Client: Which surface of the target does this binder cover?

Consultant: It lies across two helices, the neighboring strands and nearby loops of a type II toxin-antitoxin system RelE/ParE family toxin from Aeromicrobium sp.

Client: Here is the target sequence: MSDFRLSSAAEDGIVNILRQSHEVFGERVRLAYEALLTTSLHDAARHRDQPDIAIRRPELGDDVYVWHLRRSRDRSPGGAVKQPRHFVVYKIERDTILIGRVLHDSMELSRHFDDTAWE

And here is the starting minibinder, 67 residues long: SEYAVLRAVVEIAKKKKLKEKELKELLREGLKIYKKENGGLSEEEIEYRVSTTVDLYFDFYPENYDQ

Predicted complex (target, then binder):
């Protein structure tokens, strides 16, 4: 159910978001965003058992999907992040959800995503 | 560090009640100066840090939307 794997790019993106939130805004903000991100990764992994939740982004590749963090807002402990603007980019590979990047929805997708993200 | 630059700009934004566009521009400028002095940040990394800081700022300091 919650089986997912993070690529190196996804791990780095998550670390950077959490470090930035902590260093700029403090521990409370970092904890709130960490909880939301964790919930979102698990929610994206539900796609394996519930394919109707999928939102495709074919411009990033065949069978590439996104999960916007706002879709997990109300399921996140604490509920402190009100207008999240990040999304998770993933695909399914051999019955495993592979998380490729965590991106901000203001960024141009084609400039910030390529095939190395899956590695 | 670049995070200290971002934090300093956030404090200015609070005091001057900057709007989103003004905050983005000041964050961008601060990180570009940091890059000239220290190296290391790509244009992509600057935009990513700027966008993330703006989100958190208005999400966790909503009183500044009312300016």
């Amino acid at each position: 159910m919650s089986d997912f794997r993070l690529s190196s790019a996804a791990e780095d993106g998550i670390v950077n978001i959490l470090r930035q939130s902590h260093e700029v805004f403090g521990e409370r903000v970092r904890l709130a965003y960490e909880a939301l991100l964790t919930t979102s990764l698990h929610d994206a992994a539900r796609h394996r058992d519930q394919p109707d939740i999928a939102i495709r982004r074919p411009e990033l590749g065949d069978d590439v999907y996104v999960w916007h963090l706002r879709r997990s807002r109300d399921r996140s402990p604490g509920g402190a992040v009100k207008q999240p603007r990040h999304f998770v980019v993933y695909k399914i590979e051999r019955d495993t959800i592979l998380i490729g990047r965590v991106l901000h929805d203001s960024m141009e997708l084609s400039r910030h995503f390529d095939d190395t993200a899956w590695e | 560090s670049e995070y200290a630059v971002l934090r300093a700009v956030v404090e200015i934004a609070k005091k001057k009640k900057l709007k989103e566009k003004e905050l983005k521009e000041l964050l961008r400028e601060g990180l570009k100066i940091y890059k000239k002095e220290n190296g290391g940040l790509s244009e992509e990394e600057i935009e990513y840090r700027v966008s993330t800081t703006v989100d958190l700022y208005f999400d966790f300091y909503p009183e500044n939307y009312d300016q």

Consultant: The binder's third helix supplies most of the interface, with help from its first. Every structure and binding verdict here is a prediction from a modeled interface, not a measurement.

Client: The first round is Leu56Ile. In the binder's third helix, Leu56 rests against target Ser21, Phe25, Val29 and Tyr33. Does the change strengthen the binder's hold?

Consultant: Yes, it strengthens predicted binding, and Ile56 enters the parent sequence, the best design so far. Isoleucine meets the same residues, so its branched shape may simply suit this largely hydrophobic patch better. Elsewhere, binder Arg49 gains a hydrogen bond to target Asn16, while binder Asp59 loses touch with target Val81.

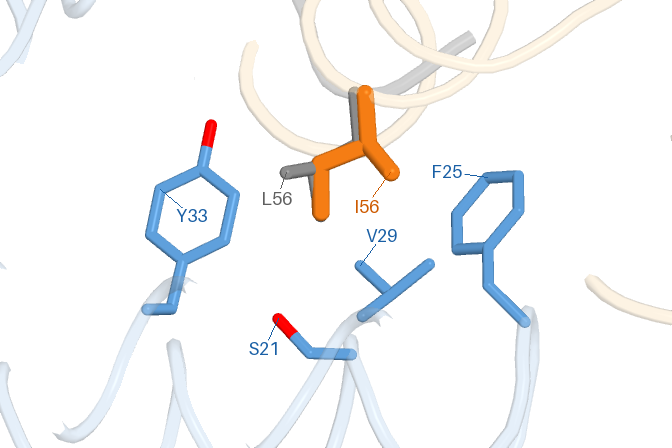
Leu56Ile, with the old side chain in gray, the new one in orange, and target Ser21, Phe25, Val29 and Tyr33 in blue. Here and below, any dashes link polar atoms that lie close in one sampled model; the discussion ignores those that don't recur across predictions.

Client: Binder Thr53 hydrogen-bonds to target Gln20 and touches Phe25. Is Thr53Asn an improvement over the parent sequence?

Consultant: No, it's predicted to be on par, so Thr53 stays. Asparagine keeps both interactions, suggesting that either small polar side chain can do this job.

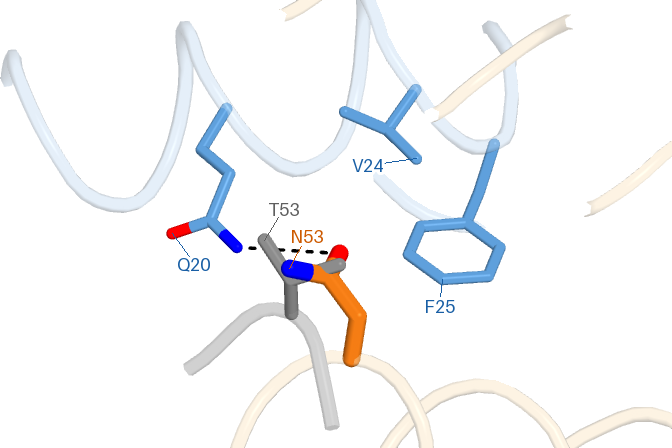
Thr53Asn beside target Gln20, Val24 and Phe25.

Client: Binder Ser51 touches target His104 and hydrogen-bonds to Ser106. True or false: Ser51Leu would favor binding.

Consultant: True, by the prediction, and Leu51 is carried forward. Leucine gives up the hydrogen bond but lies against target His104, Ser106 and Met107. Its added nonpolar surface probably suits this spot better than serine does.

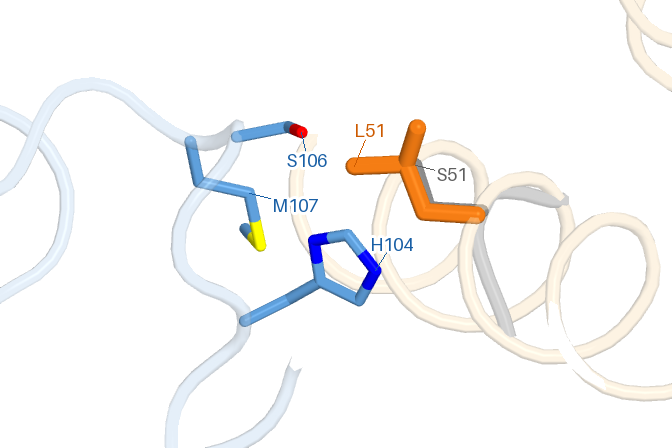
Ser51Leu with target His104, Ser106 and Met107.

Client: Binder Ile56 sits against target Ser21, Phe25, Val29 and Tyr33. Is binding impaired by Ile56Phe?

Consultant: No, it's preserved in the model. The ring reaches the same residues, so the patch seems to accommodate the extra bulk here without rewarding it. The parent sequence keeps Ile56.

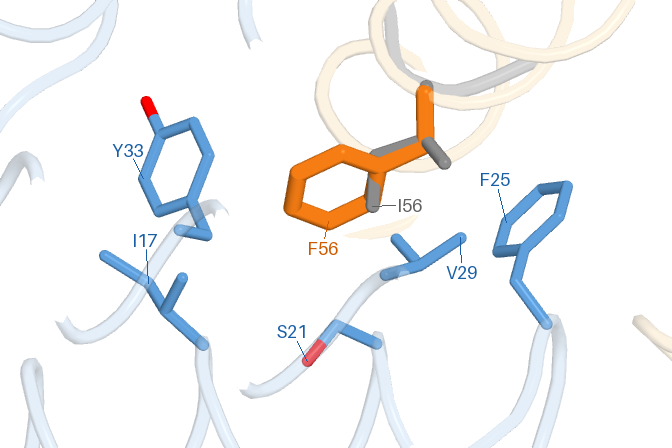
Ile56Phe among target Ile17, Ser21, Phe25, Val29 and Tyr33.

Client: Binder Asp55 lies against target Arg85 and His104, hydrogen-bonding to the histidine. Up, down, or flat: binding after Asp55Val?

Consultant: Down, as computed, so Asp55 stays. Valine still touches both residues, but it cannot make that hydrogen bond and offers no negative charge beside the arginine. Those losses may outweigh the new hydrogen bonds that binder Asp59 forms nearby.

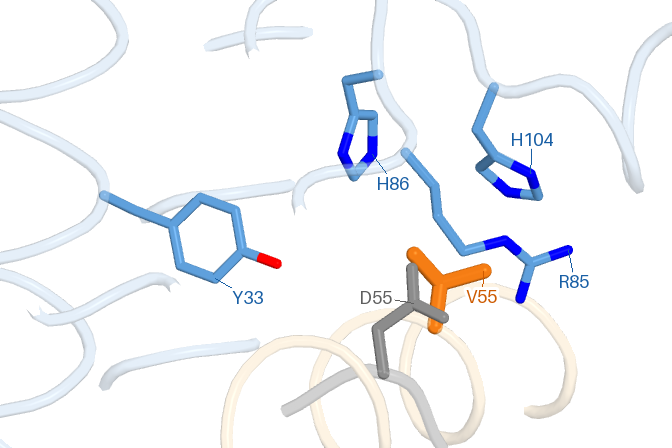
Asp55Val with target Tyr33, Arg85, His86 and His104.

Client: Asp55His replaces the same aspartate, next to target Arg85 and His104. Does it tighten the binder's grip?

Consultant: No, predicted binding gets weaker, and the change is dropped. Histidine hydrogen-bonds to target Tyr33 and the Gln83 backbone, and touches Pro84 and Arg85. These new partners apparently don't make up for losing the negative charge and the link to target His104.

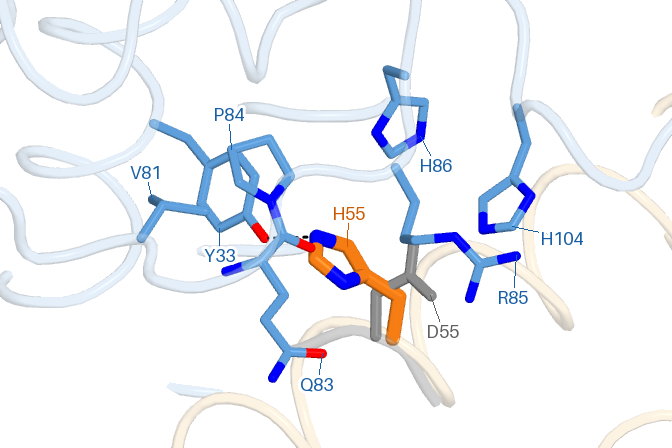
Asp55His near target Tyr33, Gln83, Pro84, Arg85 and His104.

Client: At the end of the third helix, binder Phe60 contacts target Arg28, Val29, Ala32, Ala80 and Val81. Is the Phe60Trp variant an improvement?

Consultant: No, its modeled binding is on par, and Phe60 remains. Tryptophan trades target Arg28 for Tyr33 and keeps the rest. Either aromatic side chain seems to cover this mostly nonpolar surface adequately.

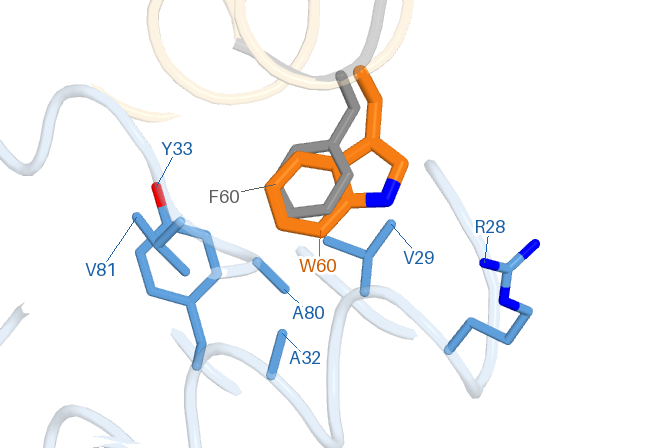
Phe60Trp with target Arg28, Val29, Ala32, Tyr33, Ala80 and Val81.

Client: Binder Thr52 nestles against target Gln20 and His86, with a hydrogen bond to the latter. True or false: Thr52Arg would favor binding.

Consultant: False; binding is expected to be about the same, so Thr52 stays. Arginine loses that bond but still touches both residues, reaches target Ile17, and hydrogen-bonds to its backbone and to Ser21. With contacts also shifting elsewhere, the gains and losses plausibly cancel.

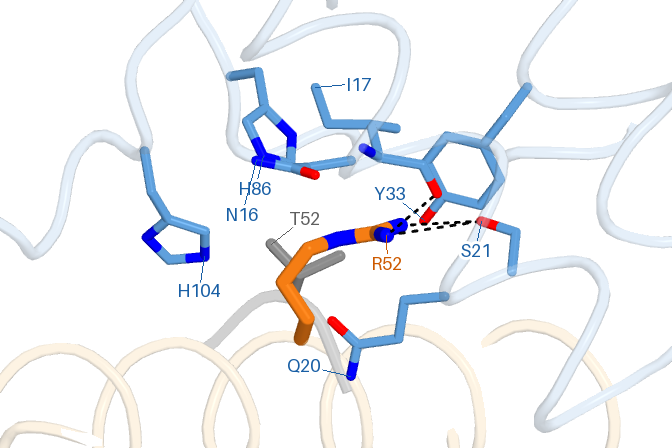
Thr52Arg among target Ile17, Gln20, Ser21 and His86.

Client: Binder Arg49 hydrogen-bonds to target Asn16 and leans on Gln20, to which its backbone also bonds. Is binding impaired by Arg49Phe?

Consultant: No, predicted binding is preserved. Phenylalanine keeps both interactions with target Gln20 and loses the bond to Asn16, which suggests that bond is dispensable. With nothing gained, Arg49 stays.

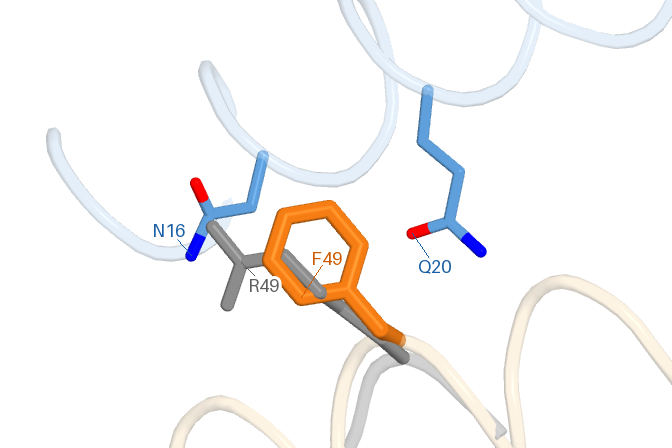
Arg49Phe beside target Asn16 and Gln20.

Client: Binder Leu51 covers target His104, Ser106 and Met107. Up, down, or flat after Leu51Asp?

Consultant: Down, in the prediction, so Leu51 is retained. Aspartate touches target His104 and hydrogen-bonds to Ser106, as the original serine does, but loses Met107. Partly burying a charge here probably costs more than the bond returns.

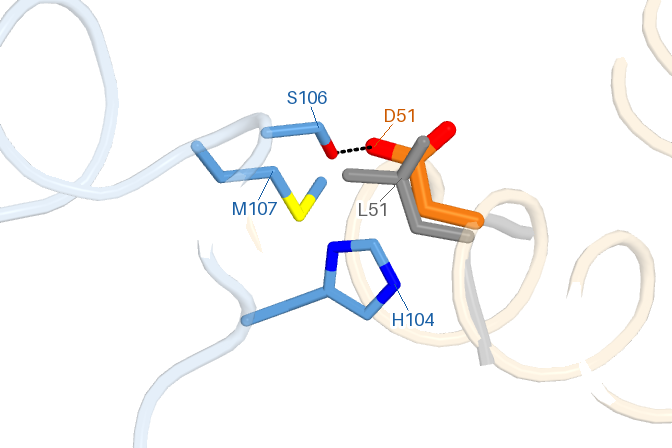
Leu51Asp with target His104, Ser106 and Met107.

Client: Leu51Thr replaces that same leucine over target His104, Ser106 and Met107. Does it strengthen binding?

Consultant: No, computed binding stays roughly where it is, and Leu51 remains. Threonine only grazes target His104 and Ser106, so the contacts don't explain the tie. It does caution against treating leucine's reach to Met107 as essential.

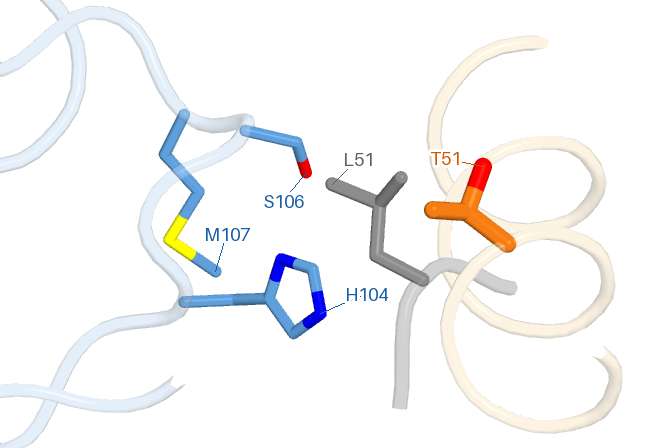
Leu51Thr beside target His104, Ser106 and Met107.

Client: In the first helix, binder Arg7 hydrogen-bonds to the backbone of target Glu23. Is Arg7Gln an improvement over the parent sequence?

Consultant: No, the prediction puts them level, and Arg7 stays. Glutamine just brushes target Glu23 and Val24. The lost bond may matter little, or new ones from binder Tyr3 to target Asn16 and binder Glu44 to target His112 may compensate.

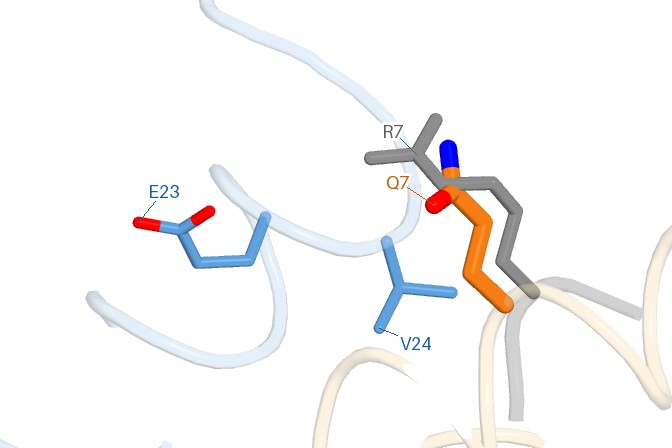
Arg7Gln near target Glu23 and Val24.

Client: A turn away, binder Tyr3 lies along target Arg19, Gln20 and Glu23. True or false: Tyr3His would favor binding.

Consultant: False; modeled binding is essentially unaffected, so Tyr3 is kept. Histidine holds those contacts and adds target Val24, suggesting that a smaller ring serves about equally well.

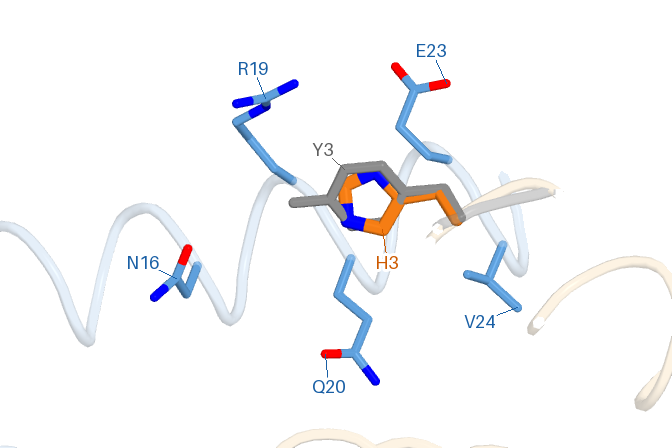
Tyr3His with target Asn16, Arg19, Gln20, Glu23 and Val24.

Client: Binder Lys19 sits in a loop and makes no lasting contact with the target. Is binding impaired by Lys19Ser?

Consultant: Not at all; it's predicted to be enhanced, and Ser19 joins the parent sequence. Serine makes no lasting contact either, though binder Arg7 now touches target Val24 and binder Glu44 hydrogen-bonds to target His112. An indirect effect through the loop is possible, but no direct contact explains the gain.

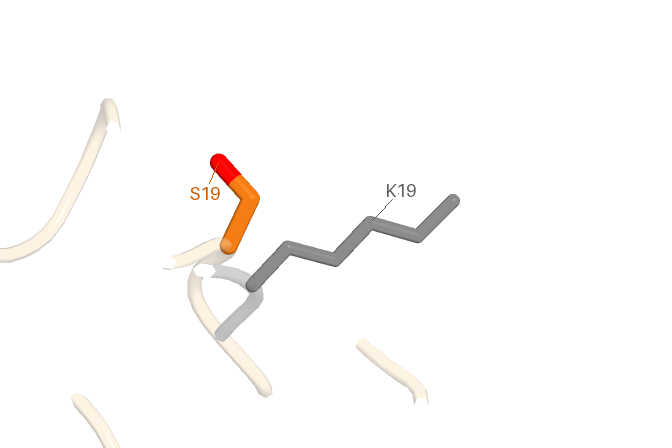
Lys19Ser, with no target residue close enough to be drawn.

Client: Back in the third helix, binder Tyr48 touches target Gly13, Asn16, Ile17, His86, Leu103 and Met107, and hydrogen-bonds to the backbones of Gly13 and Val102. Up, down, or flat after Tyr48Leu?

Consultant: Up, according to the model, and Leu48 is carried forward. Leucine keeps only target Leu103 and Met107 and makes neither hydrogen bond. A compact nonpolar side chain may fit those hydrophobic neighbors with less strain, or avoid the cost of burying a hydroxyl. The contacts alone would not suggest this result.

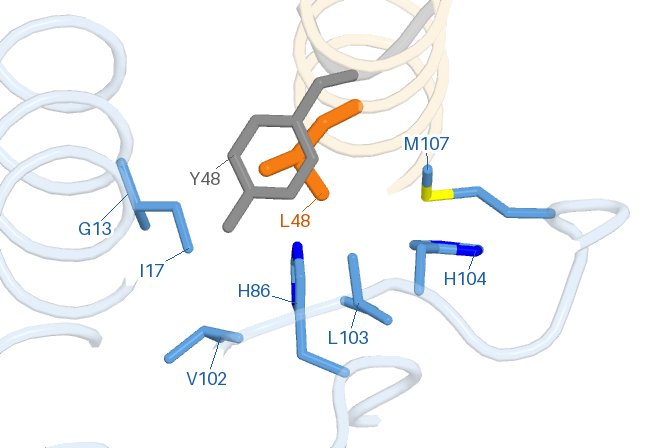
Tyr48Leu among target Gly13, Ile17, His86, Val102, Leu103 and Met107.

Client: This round brings Ile56Phe to the parent sequence that now carries Ser19 and Leu48. Binder Ile56 still touches target Ser21, Phe25, Val29 and Tyr33. Does the change strengthen the hold?

Consultant: No, this time predicted binding gets weaker, so Ile56 stays. The ring misses target Val29, and binder Phe60 loses contact with target Tyr33. The intervening changes may seat the helix differently, leaving less room for bulk. A change tolerated in one sequence need not be tolerated in another.

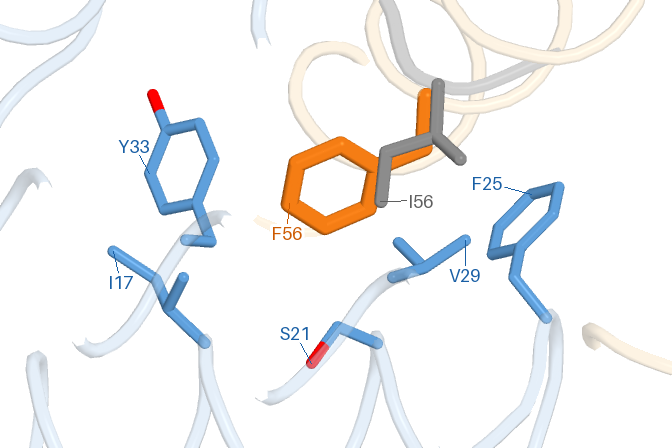
Ile56Phe with target Ile17, Ser21, Phe25, Val29 and Tyr33.

Client: Binder Thr52 still rests on target Gln20 and His86 and hydrogen-bonds to the histidine. Is Thr52Ser an improvement?

Consultant: No, it's a large step backward in predicted binding, and Thr52 stays. Serine keeps the hydrogen bond but loses the close fit against both residues, and binder Leu48 parts from target Leu103. Since arginine keeps that fit without the bond and is tolerated, filling this space probably matters more than the bond does.

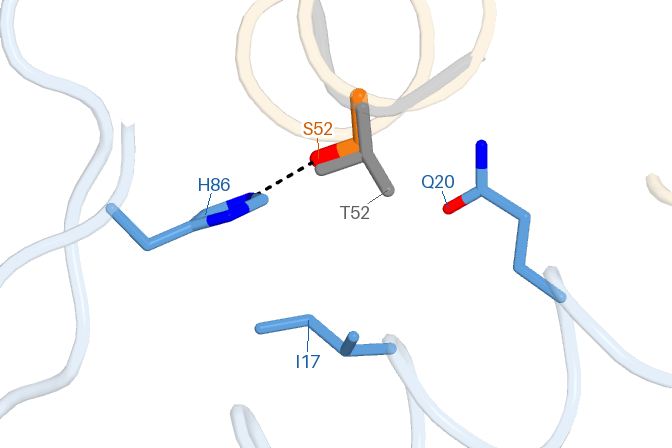
Thr52Ser beside target Ile17, Gln20 and His86.

Client: Binder Asp55 still contacts target Arg85 and hydrogen-bonds to His104. True or false: Asp55Tyr would favor binding.

Consultant: False; it's expected to disfavor binding strongly, so Asp55 remains. Tyrosine touches target His104 without the hydrogen bond and loses Arg85, while binder Leu48 loses target Leu103. The likely cause is the missing carboxylate, perhaps compounded by a bulky ring disturbing its neighbors.

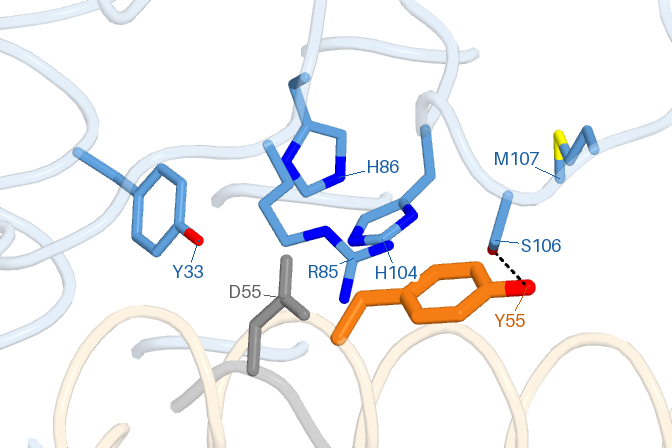
Asp55Tyr near target Tyr33, Arg85, His86, His104, Ser106 and Met107.

Client: Which design comes out best overall?

Consultant: The one combining Leu56Ile, Ser51Leu, Lys19Ser and Tyr48Leu, which is predicted to bind far better than the start, with a confidently modeled interface. Its sequence is: SEYAVLRAVVEIAKKKKLSEKELKELLREGLKIYKKENGGLSEEEIELRVLTTVDIYFDFYPENYDQ

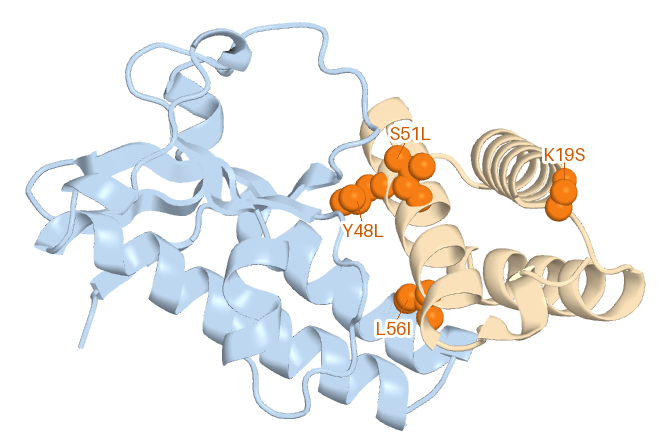
The whole final complex, with the target in pale blue, the binder in pale orange and the side chains that differ from the start as orange spheres.

Client: So what does this target want from a binder?

Consultant: The predictions favor a helix with moderately sized nonpolar side chains: Leu48 against target Leu103 and Met107, and Ile56 against target Phe25, Val29 and Tyr33. Binder position 51 does well with leucine or threonine, and position 60 with phenylalanine or tryptophan.

They also favor Asp55 beside target Arg85 and His104, and enough side chain at binder position 52 to press against target Gln20 and His86, for which threonine suffices. Binder positions 3, 7, 49 and 53 each tolerate the one alternative tried, and away from the interface serine is preferred to lysine at 19.

The predictions argue against shrinking binder position 52 to serine, placing aspartate at 51, or replacing Asp55 with valine, histidine or especially tyrosine. Phenylalanine at 56 is neutral at best. Overall, they appear to reward a well-fitting side chain more than one that simply reaches additional target residues.